A binder for this site on the DUF6953 family protein from Mycobacteriales had to meet two kinds of chemistry at once. A helical face mixed hydrophobic side chains with acidic and basic ones, and beside it lay the target's N-terminal tail, with exposed backbone available for hydrogen bonding. The structures and binding outcomes described here all came from computational prediction, and none was measured.

Target sequence: MSTTKEDIACWMIKQFDDQRTISQYAMVTRIKKTFGPEWVYKNENGNPAIHKGVLAEFRKLHNGSIVWDKSYRQWKDTRNKEN

Starting nanobody, numbered sequentially along the chain: QVQLVETGGGSVQAGDSLTLSCAASERTASFLRTGWYRQVPGKEREPVAALRWFGEGANYADSVEGRFTISRDNAKNTMYLRMSSLKPEDTAVYYCAALYISKSGKREEYWGQGTQVTVSS

The two are predicted to dock like this:
Amino acid sequence: MSTTKEDIACWMIKQFDDQRTISQYAMVTRIKKTFGPEWVYKNENGNPAIHKGVLAEFRKLHNGSIVWDKSYRQWKDTRNKEN
Amino acid sequence: QVQLVETGGGSVQAGDSLTLSCAASERTASFLRTGWYRQVPGKEREPVAALRWFGEGANYADSVEGRFTISRDNAKNTMYLRMSSLKPEDTAVYYCAALYISKSGKREEYWGQGTQVTVSS
């Protein structure tokens, strides 16, 4: 089976199972290690970034339930989780 | 050690419907992606349909879009492929497959033994 953008996006969602907050730097590091360097890049500002197609799938999957915090450059999971 | 077991294969006529089942030994909700593949002798195994762990919707090969429906029942740890309007070119061995990737990045692939589907004219 080949790794797809959808696989990576789903895996990003699972990273929040035991963490409410994950920084962009942490997520990029995890993706690079797990799926390889082709899925990350440095943007025009020199910051680490996730493949645009993967990020689009990630946004589609969480549908706003995982909120981007621009000030801290991190995602915050706002979903209700069973106690 | 996840085990996948396909059932429901058989011989049918063109235009018929058939439903394949895939029972998993562990909770299907743990898989990142589950799906069906098929193989015609002498050809490479090809993807047919897939479901993701999270979100809605399924992915289908162009050749089966509109005719096949993948679904799952997490309470029964079972995935299904409903095949309708079957054609002779759908004749193949069908495999259930699952992809698990741990939080730390450990990747595991699970495959069933396969079930034969034969569609006669």
């Amino acid at each position: 089976m080949s790794t797809t953008k959808e696989d990576i996006a789903c895996w990003m969602i699972k990273q929040f199972d035991d963490q409410r907050t994950i920084s962009q730097y942490a997520m990029v590091t995890r993706i690079k290690k797990t799926f390889g360097p082709e899925w990350v890049y440095k943007n025009e500002n020199g910051n680490p970034a996730i493949h645009k197609g993967v990020l689009a799938e990630f946004r589609k999957l969480h549908n706003g339930s995982i909120v981007w915090d621009k000030s801290y450059r991190q995602w915050k999971d706002t979903r209700n989780k069973e106690n | 050690q996840v085990q996948l077991v396909e059932t429901g294969g058989g011989s049918v006529q063109a235009g018929d419907s058939l439903t394949l089942s895939c029972a998993a030994s562990e909770r299907t909700a743990s898989f990142l992606r589950t799906g069906w593949y098929r193989q015609v002798p002498g050809k490479e195994r090809e993807p047919v349909a897939a479901l993701r762990w999270f979100g809605e919707g399924a992915n289908y090969a162009d050749s089966v879009e509109g005719r096949f429906t993948i679904s799952r029942d997490n309470a029964k740890n079972t995935m299904y492929l409903r095949m309708s309007s079957l054609k002779p070119e759908d004749t193949a061995v069908y495999y259930c497959a699952a992809l698990y990737i741990s939080k730390s990045g450990k990747r595991e692939e699970y495959w069933g033994q396969g079930t034969q589907v034969t569609v006669s004219s």

At the start, binder CDR1 lay against target D7, C10 and W11, while CDR2 covered E6, C10, I13, K14 and L61. CDR3 stretched from target W11, F35 and D18 to the tail at M1. Each variant was compared with the reference, meaning the best design up to that point.

K to Q at position 106 left predicted binding essentially unchanged. Neither side chain at this CDR3 position made a steady contact with the target, which probably explains why the charge was dispensable. The starting design remained the reference.

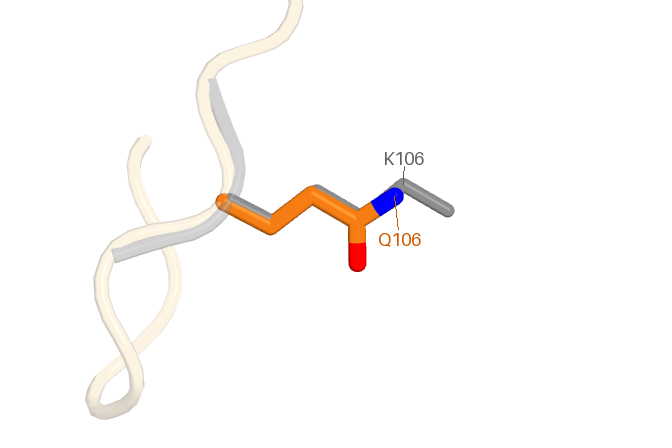
K to Q at position 106, with no target residue near enough to draw; close-ups show the old side chain in gray, the new in orange and target residues in blue. These views use one predicted model apiece and draw its polar contacts as dashes; some don't hold up in repeat predictions, and the text doesn't count them.

The verdict on T to M at position 34 was greatly improved predicted binding. This CDR1 residue had no steady target contact before or after, although binder R52 gained packing against target D7. Methionine may have filled space within the nanobody and settled the neighboring loops, but the contacts did not explain so large a gain. The variant became the reference.

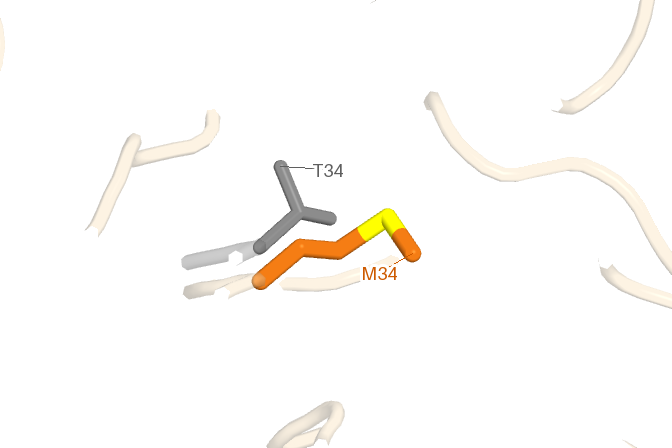
T to M at position 34, with no target residue close enough to be shown.

E to N at position 109 appeared highly detrimental to predicted binding. In CDR3, E109 had packed against target M1 and hydrogen-bonded to its backbone, whereas the variant could not be placed on the target with confidence. A carboxylate plausibly suited the positively charged amino terminus, but asparagine was shorter as well as neutral, so either difference could have mattered. The mutation was dropped.

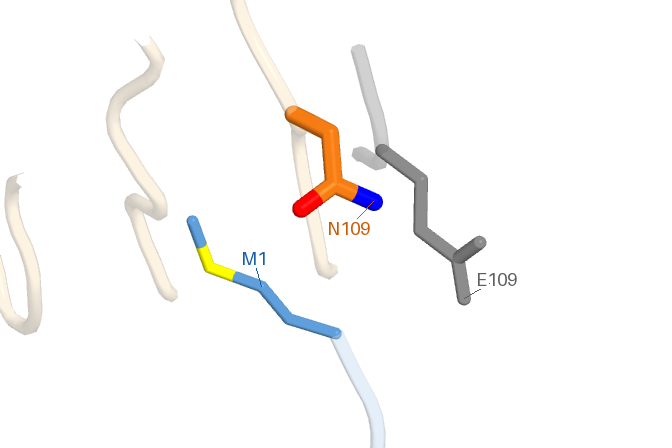
E to N at position 109, beside target M1.

Following K to S at position 103 and E to D at position 109, the modelled complex was about equally stable. In CDR3, S103 kept the backbone hydrogen bond to target Q15 but gave up the lysine's packing on K14 and salt bridge with D18. Binder D109 retained both contacts with target M1. Unless the two mutations offset each other, the salt bridge was expendable and a shorter acid sufficed at 109. The reference stayed as it was.

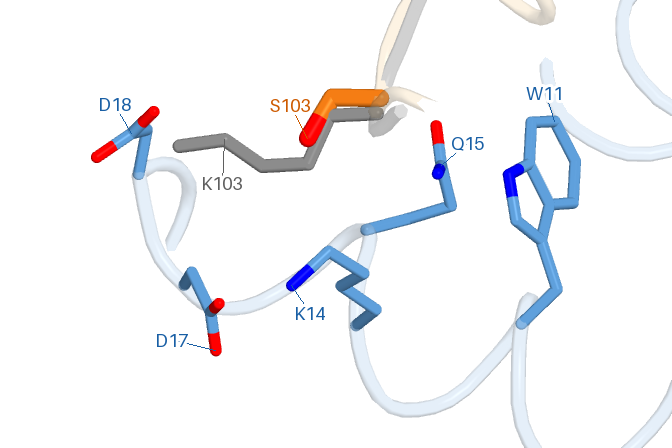
K to S at position 103, with target W11, K14, Q15, D17 and D18.

Carrying E to Q at position 109, the binder was predicted to bind far worse than the reference. No reliable pose emerged to show the former contacts with target M1. Glutamine kept the length of glutamate without its charge, so the failure of both amides and the tolerance of aspartate pointed to a need for negative charge. E109 was retained.

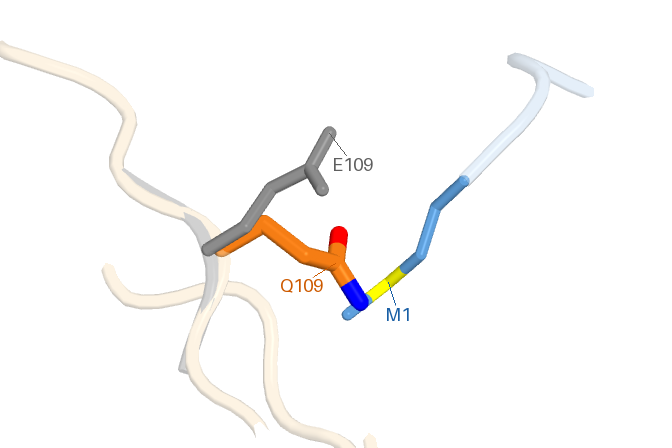
E to Q at position 109 near target M1, with the variant laid onto the earlier design's pose.

G to Y at position 57 sharply weakened predicted binding. The CDR2 glycine had made no steady contact, while the tyrosine packed on target E6, K60 and L61 and hydrogen-bonded to target E57. Binder R33 also gained packing on M1, but R52 lost its packing on D7 and E109 its hydrogen bond to the M1 backbone. The ring may have shifted the binder off more valuable contacts, or the loop may have needed glycine's flexibility. The variant was set aside.

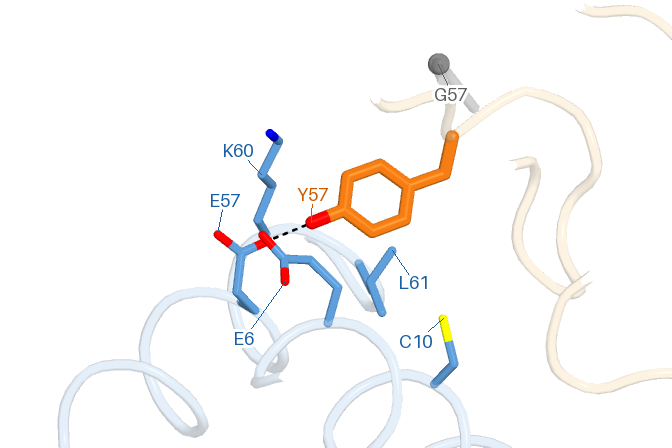
G to Y at binder position 57, with target E6, C10, E57, K60 and L61.

The verdict on R to I at position 33 was much reduced predicted binding. From CDR1, R33 had packed on target D7, formed a salt bridge with it and hydrogen-bonded to the backbone of S2. Isoleucine could supply neither polar interaction, a likely reason that the variant's placement was uncertain. The arginine stayed.

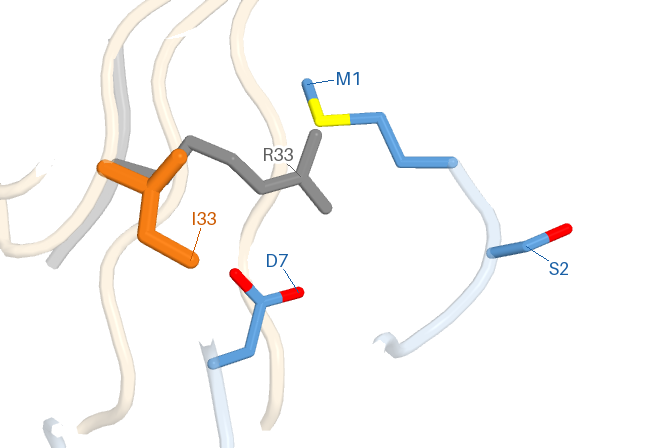
R to I at position 33 with target M1, S2 and D7, the variant overlaid on the earlier design's pose.

K to E at position 103 with E to D at position 109 appeared strongly detrimental to predicted binding. D109 again held target M1, but E103 lost all of the lysine's contacts with K14, Q15 and D18. Binder I101 gained packing on target T34, while S102 lost its backbone hydrogen bond to W11 and R52 its packing on D7. Only position 103 distinguished this variant from the tolerated one with S103 and D109, which implicated the glutamate, probably through repulsion from target D18 and nearby D17. Neither mutation was kept.

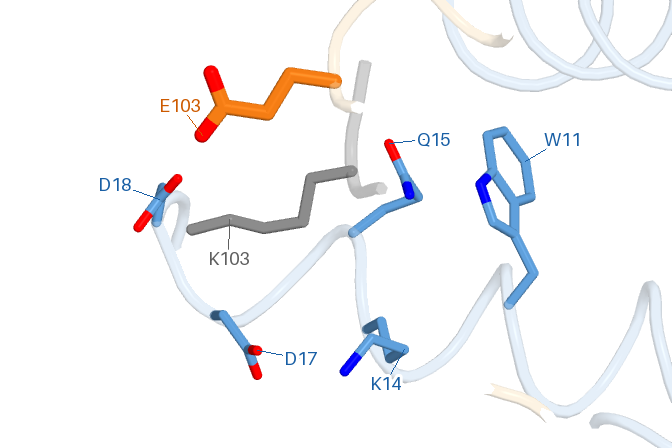
K to E at position 103, with target W11, K14, Q15, D17 and D18.

Following S to M at position 102, the modelled complex was far less stable. This CDR3 serine had hydrogen-bonded to target W11 through its backbone, and the variant gave no dependable pose. Methionine has the same backbone groups, so the contact alone did not explain the loss; a small polar side chain may have supported the shape of the loop. The reference was unchanged.

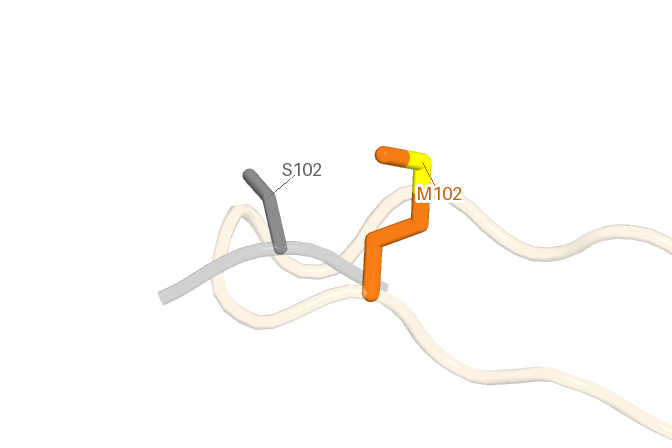
S to M at position 102, with no target residue within drawing range.

Carrying R to Y at position 52, the binder was predicted to bind better than the reference. The CDR2 arginine had packed on target E6, D7 and C10, hydrogen-bonded to T4 and formed a salt bridge with D7. Tyrosine preserved the packing and the bond to T4, and exchanged the salt bridge for a hydrogen bond, while binder R107 lost its bond to target T3. With binder R33 already pairing with D7, a rigid ring bearing a hydroxyl may have suited this partly hydrophobic spot better than a second cation. This variant became the reference.

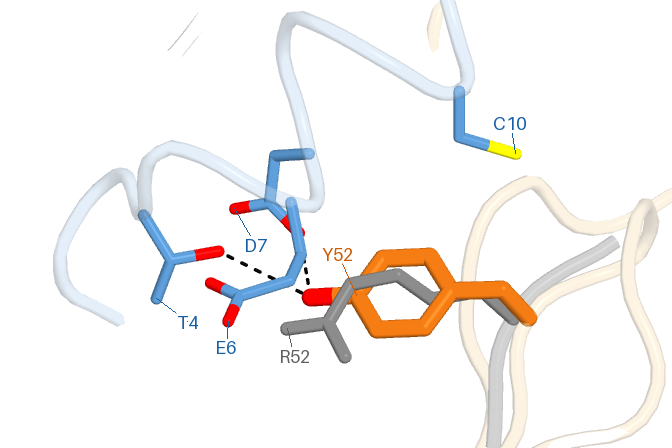
R to Y at position 52, with target T4, E6, D7 and C10.

W to I at position 53 together with G to A at position 55 strengthened predicted binding. In CDR2, W53 had covered target C10, I13 and K14, whereas I53 packed only on C10. Position 55 just grazed target L61 as either residue. Binder F54 left L61 and added C10 and K14 to its contact with I13, N59 gained a hydrogen bond to target E6, and Y52 lost its bond to D7. The smaller residue at 53 may have made room for F54 on the helix, although the two mutations were not tested separately. Both were carried into the new reference.

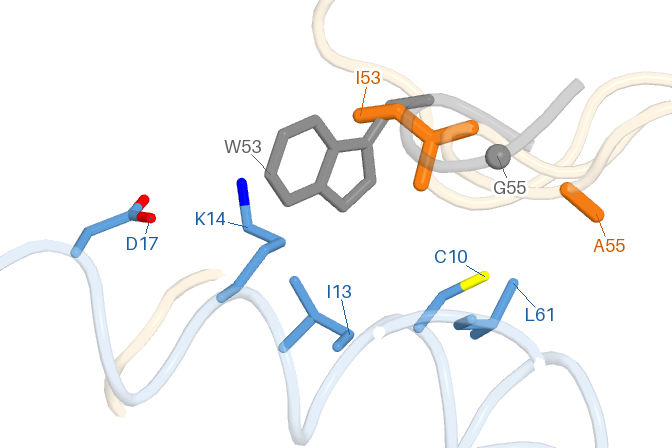
W to I at position 53 and G to A at position 55, with target C10, I13, K14, D17 and L61.

The verdict on R to A at position 33 with F to A at position 54 was severely reduced predicted binding. The pair removed both the arginine that held target S2 and D7 and the ring that covered C10, I13 and K14, and no trustworthy pose remained. Either loss might have been enough, so neither could be blamed alone. Both mutations were discarded.

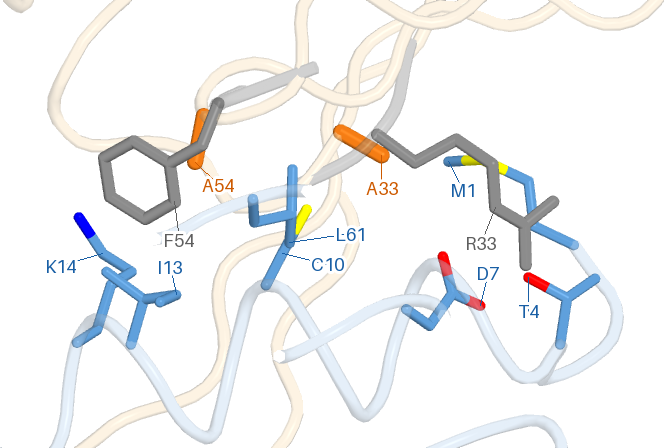
R to A at position 33 and F to A at position 54, with target M1, T4, D7, C10, I13, K14 and L61.

I to F at position 53 with K to Q at position 103 appeared detrimental to predicted binding. F53 packed on target K14 instead of C10, while binder F54 lost both of those residues, N59 lost its bond to E6, and Y52 regained its bond to D7. Q103 hydrogen-bonded to target Q15 and still packed on D18, losing the salt bridge but also the lysine's closeness to the like charge of target R30. Since serine had been tolerated at 103, aromatic crowding at 53 seemed the likelier cause, though it was not isolated. The reference stood.

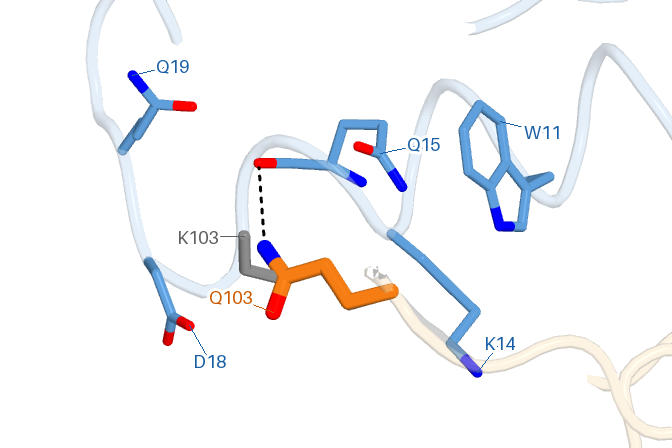
K to Q at position 103, with target W11, K14, Q15, D18 and Q19.

Following F to D at position 54, the modelled complex was much less stable. Aspartate kept only target C10 of the phenylalanine's partners, losing I13 and K14. Binder I53 also lost C10 and N59 its bond to E6, although Y52 recovered its bond to D7. A short, charged side chain was presumably a poor cover for this hydrophobic patch, even with a target lysine nearby. F54 was retained.

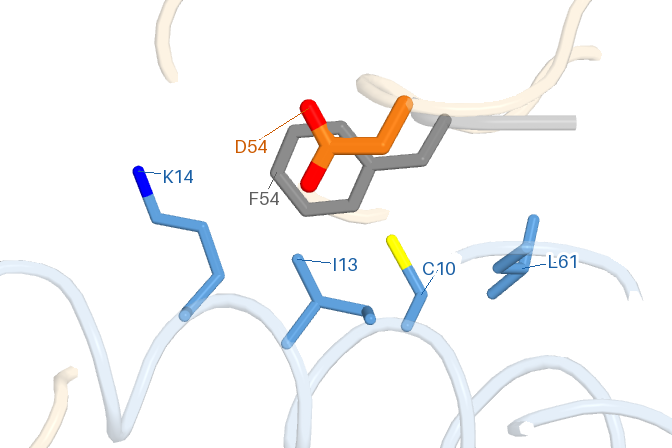
F to D at position 54, with target C10, I13, K14 and L61.

Carrying R to Y at position 33, the binder was predicted to bind far worse than the reference. The variant had no well-defined pose in which to replace the arginine's bonds to target S2 and D7. The substitution that had helped at 52 thus failed here, suggesting, as isoleucine had, that position 33 needed arginine's charge and reach. It was not adopted.

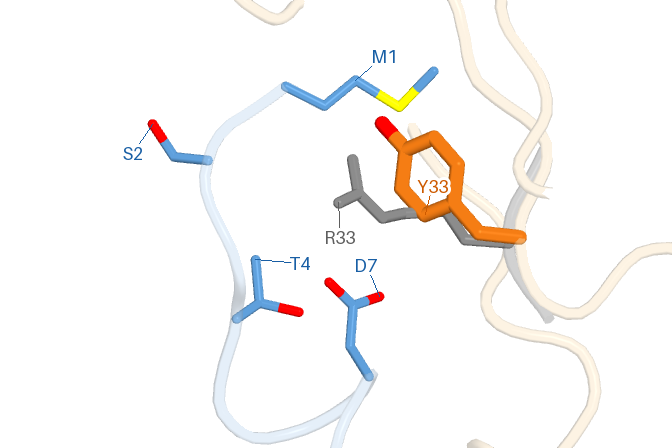
R to Y at position 33 with target M1, S2, T4 and D7, the variant superimposed on the earlier design's pose.

F to W at position 54 greatly weakened predicted binding. Tryptophan still packed on target C10 and I13 but no longer on K14. That one lost contact hardly explained the size of the drop, though the larger ring may have fitted the helix poorly. Together with the aspartate result, this suggested that shape mattered as well as hydrophobicity, and the phenylalanine stayed.

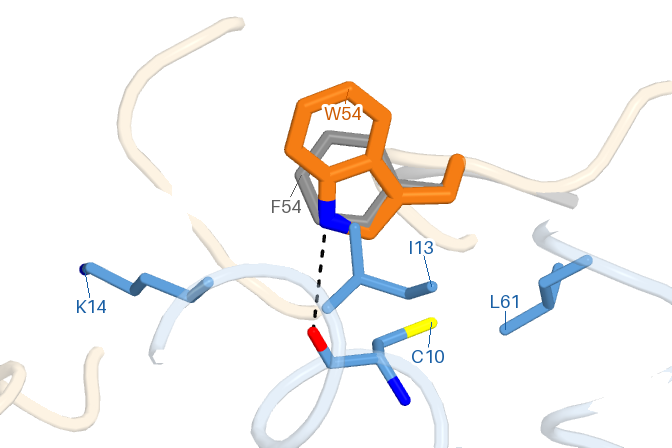
F to W at position 54, with target C10, I13, K14 and L61.

The best design combined T to M at position 34, R to Y at position 52, W to I at position 53 and G to A at position 55. It was predicted to bind far better than the starting nanobody, with a confidently modelled interface.

Final sequence: QVQLVETGGGSVQAGDSLTLSCAASERTASFLRMGWYRQVPGKEREPVAALYIFAEGANYADSVEGRFTISRDNAKNTMYLRMSSLKPEDTAVYYCAALYISKSGKREEYWGQGTQVTVSS

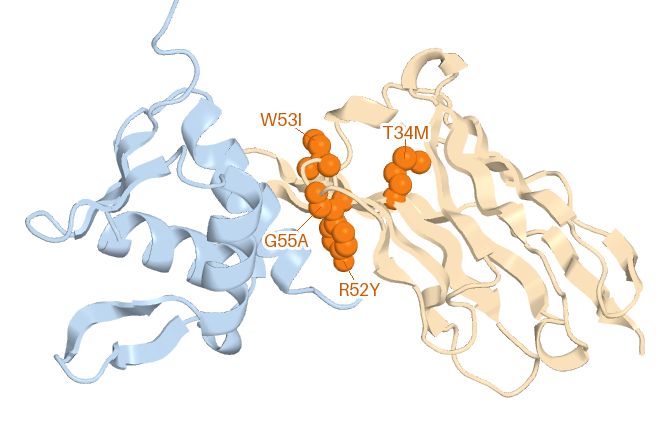
The whole final complex, with the target in pale blue, the binder in pale orange and the side chains that differ from the start as orange spheres.

The predictions favored a binder that held the target's tail with charged side chains and its helical face with closely fitted hydrophobic ones. At the tail, this meant arginine at binder position 33 for target D7 and the S2 backbone, and an acid at 109 for M1, which binder R107 and W111 also contacted. On the helix, it meant tyrosine at 52 against target E6, D7 and C10, and phenylalanine at 54 over C10, I13 and K14, with isoleucine at 53 and alanine at 55 favored as a pair. Binder L32, I101 and S102 met target W11, though of these only S102 was varied. Methionine at 34 was favored despite making no steady target contact.

The predictions disfavored neutral amides at 109, replacement of R33, an acid at 103 near target D18, a charged or larger residue at 54, and added bulk at 57 or 102. An aromatic ring at 53 was also suspect. Neutral substitutions were tolerated at 106 and, for serine, at 103, leaving these as the likeliest places to vary without losing predicted binding.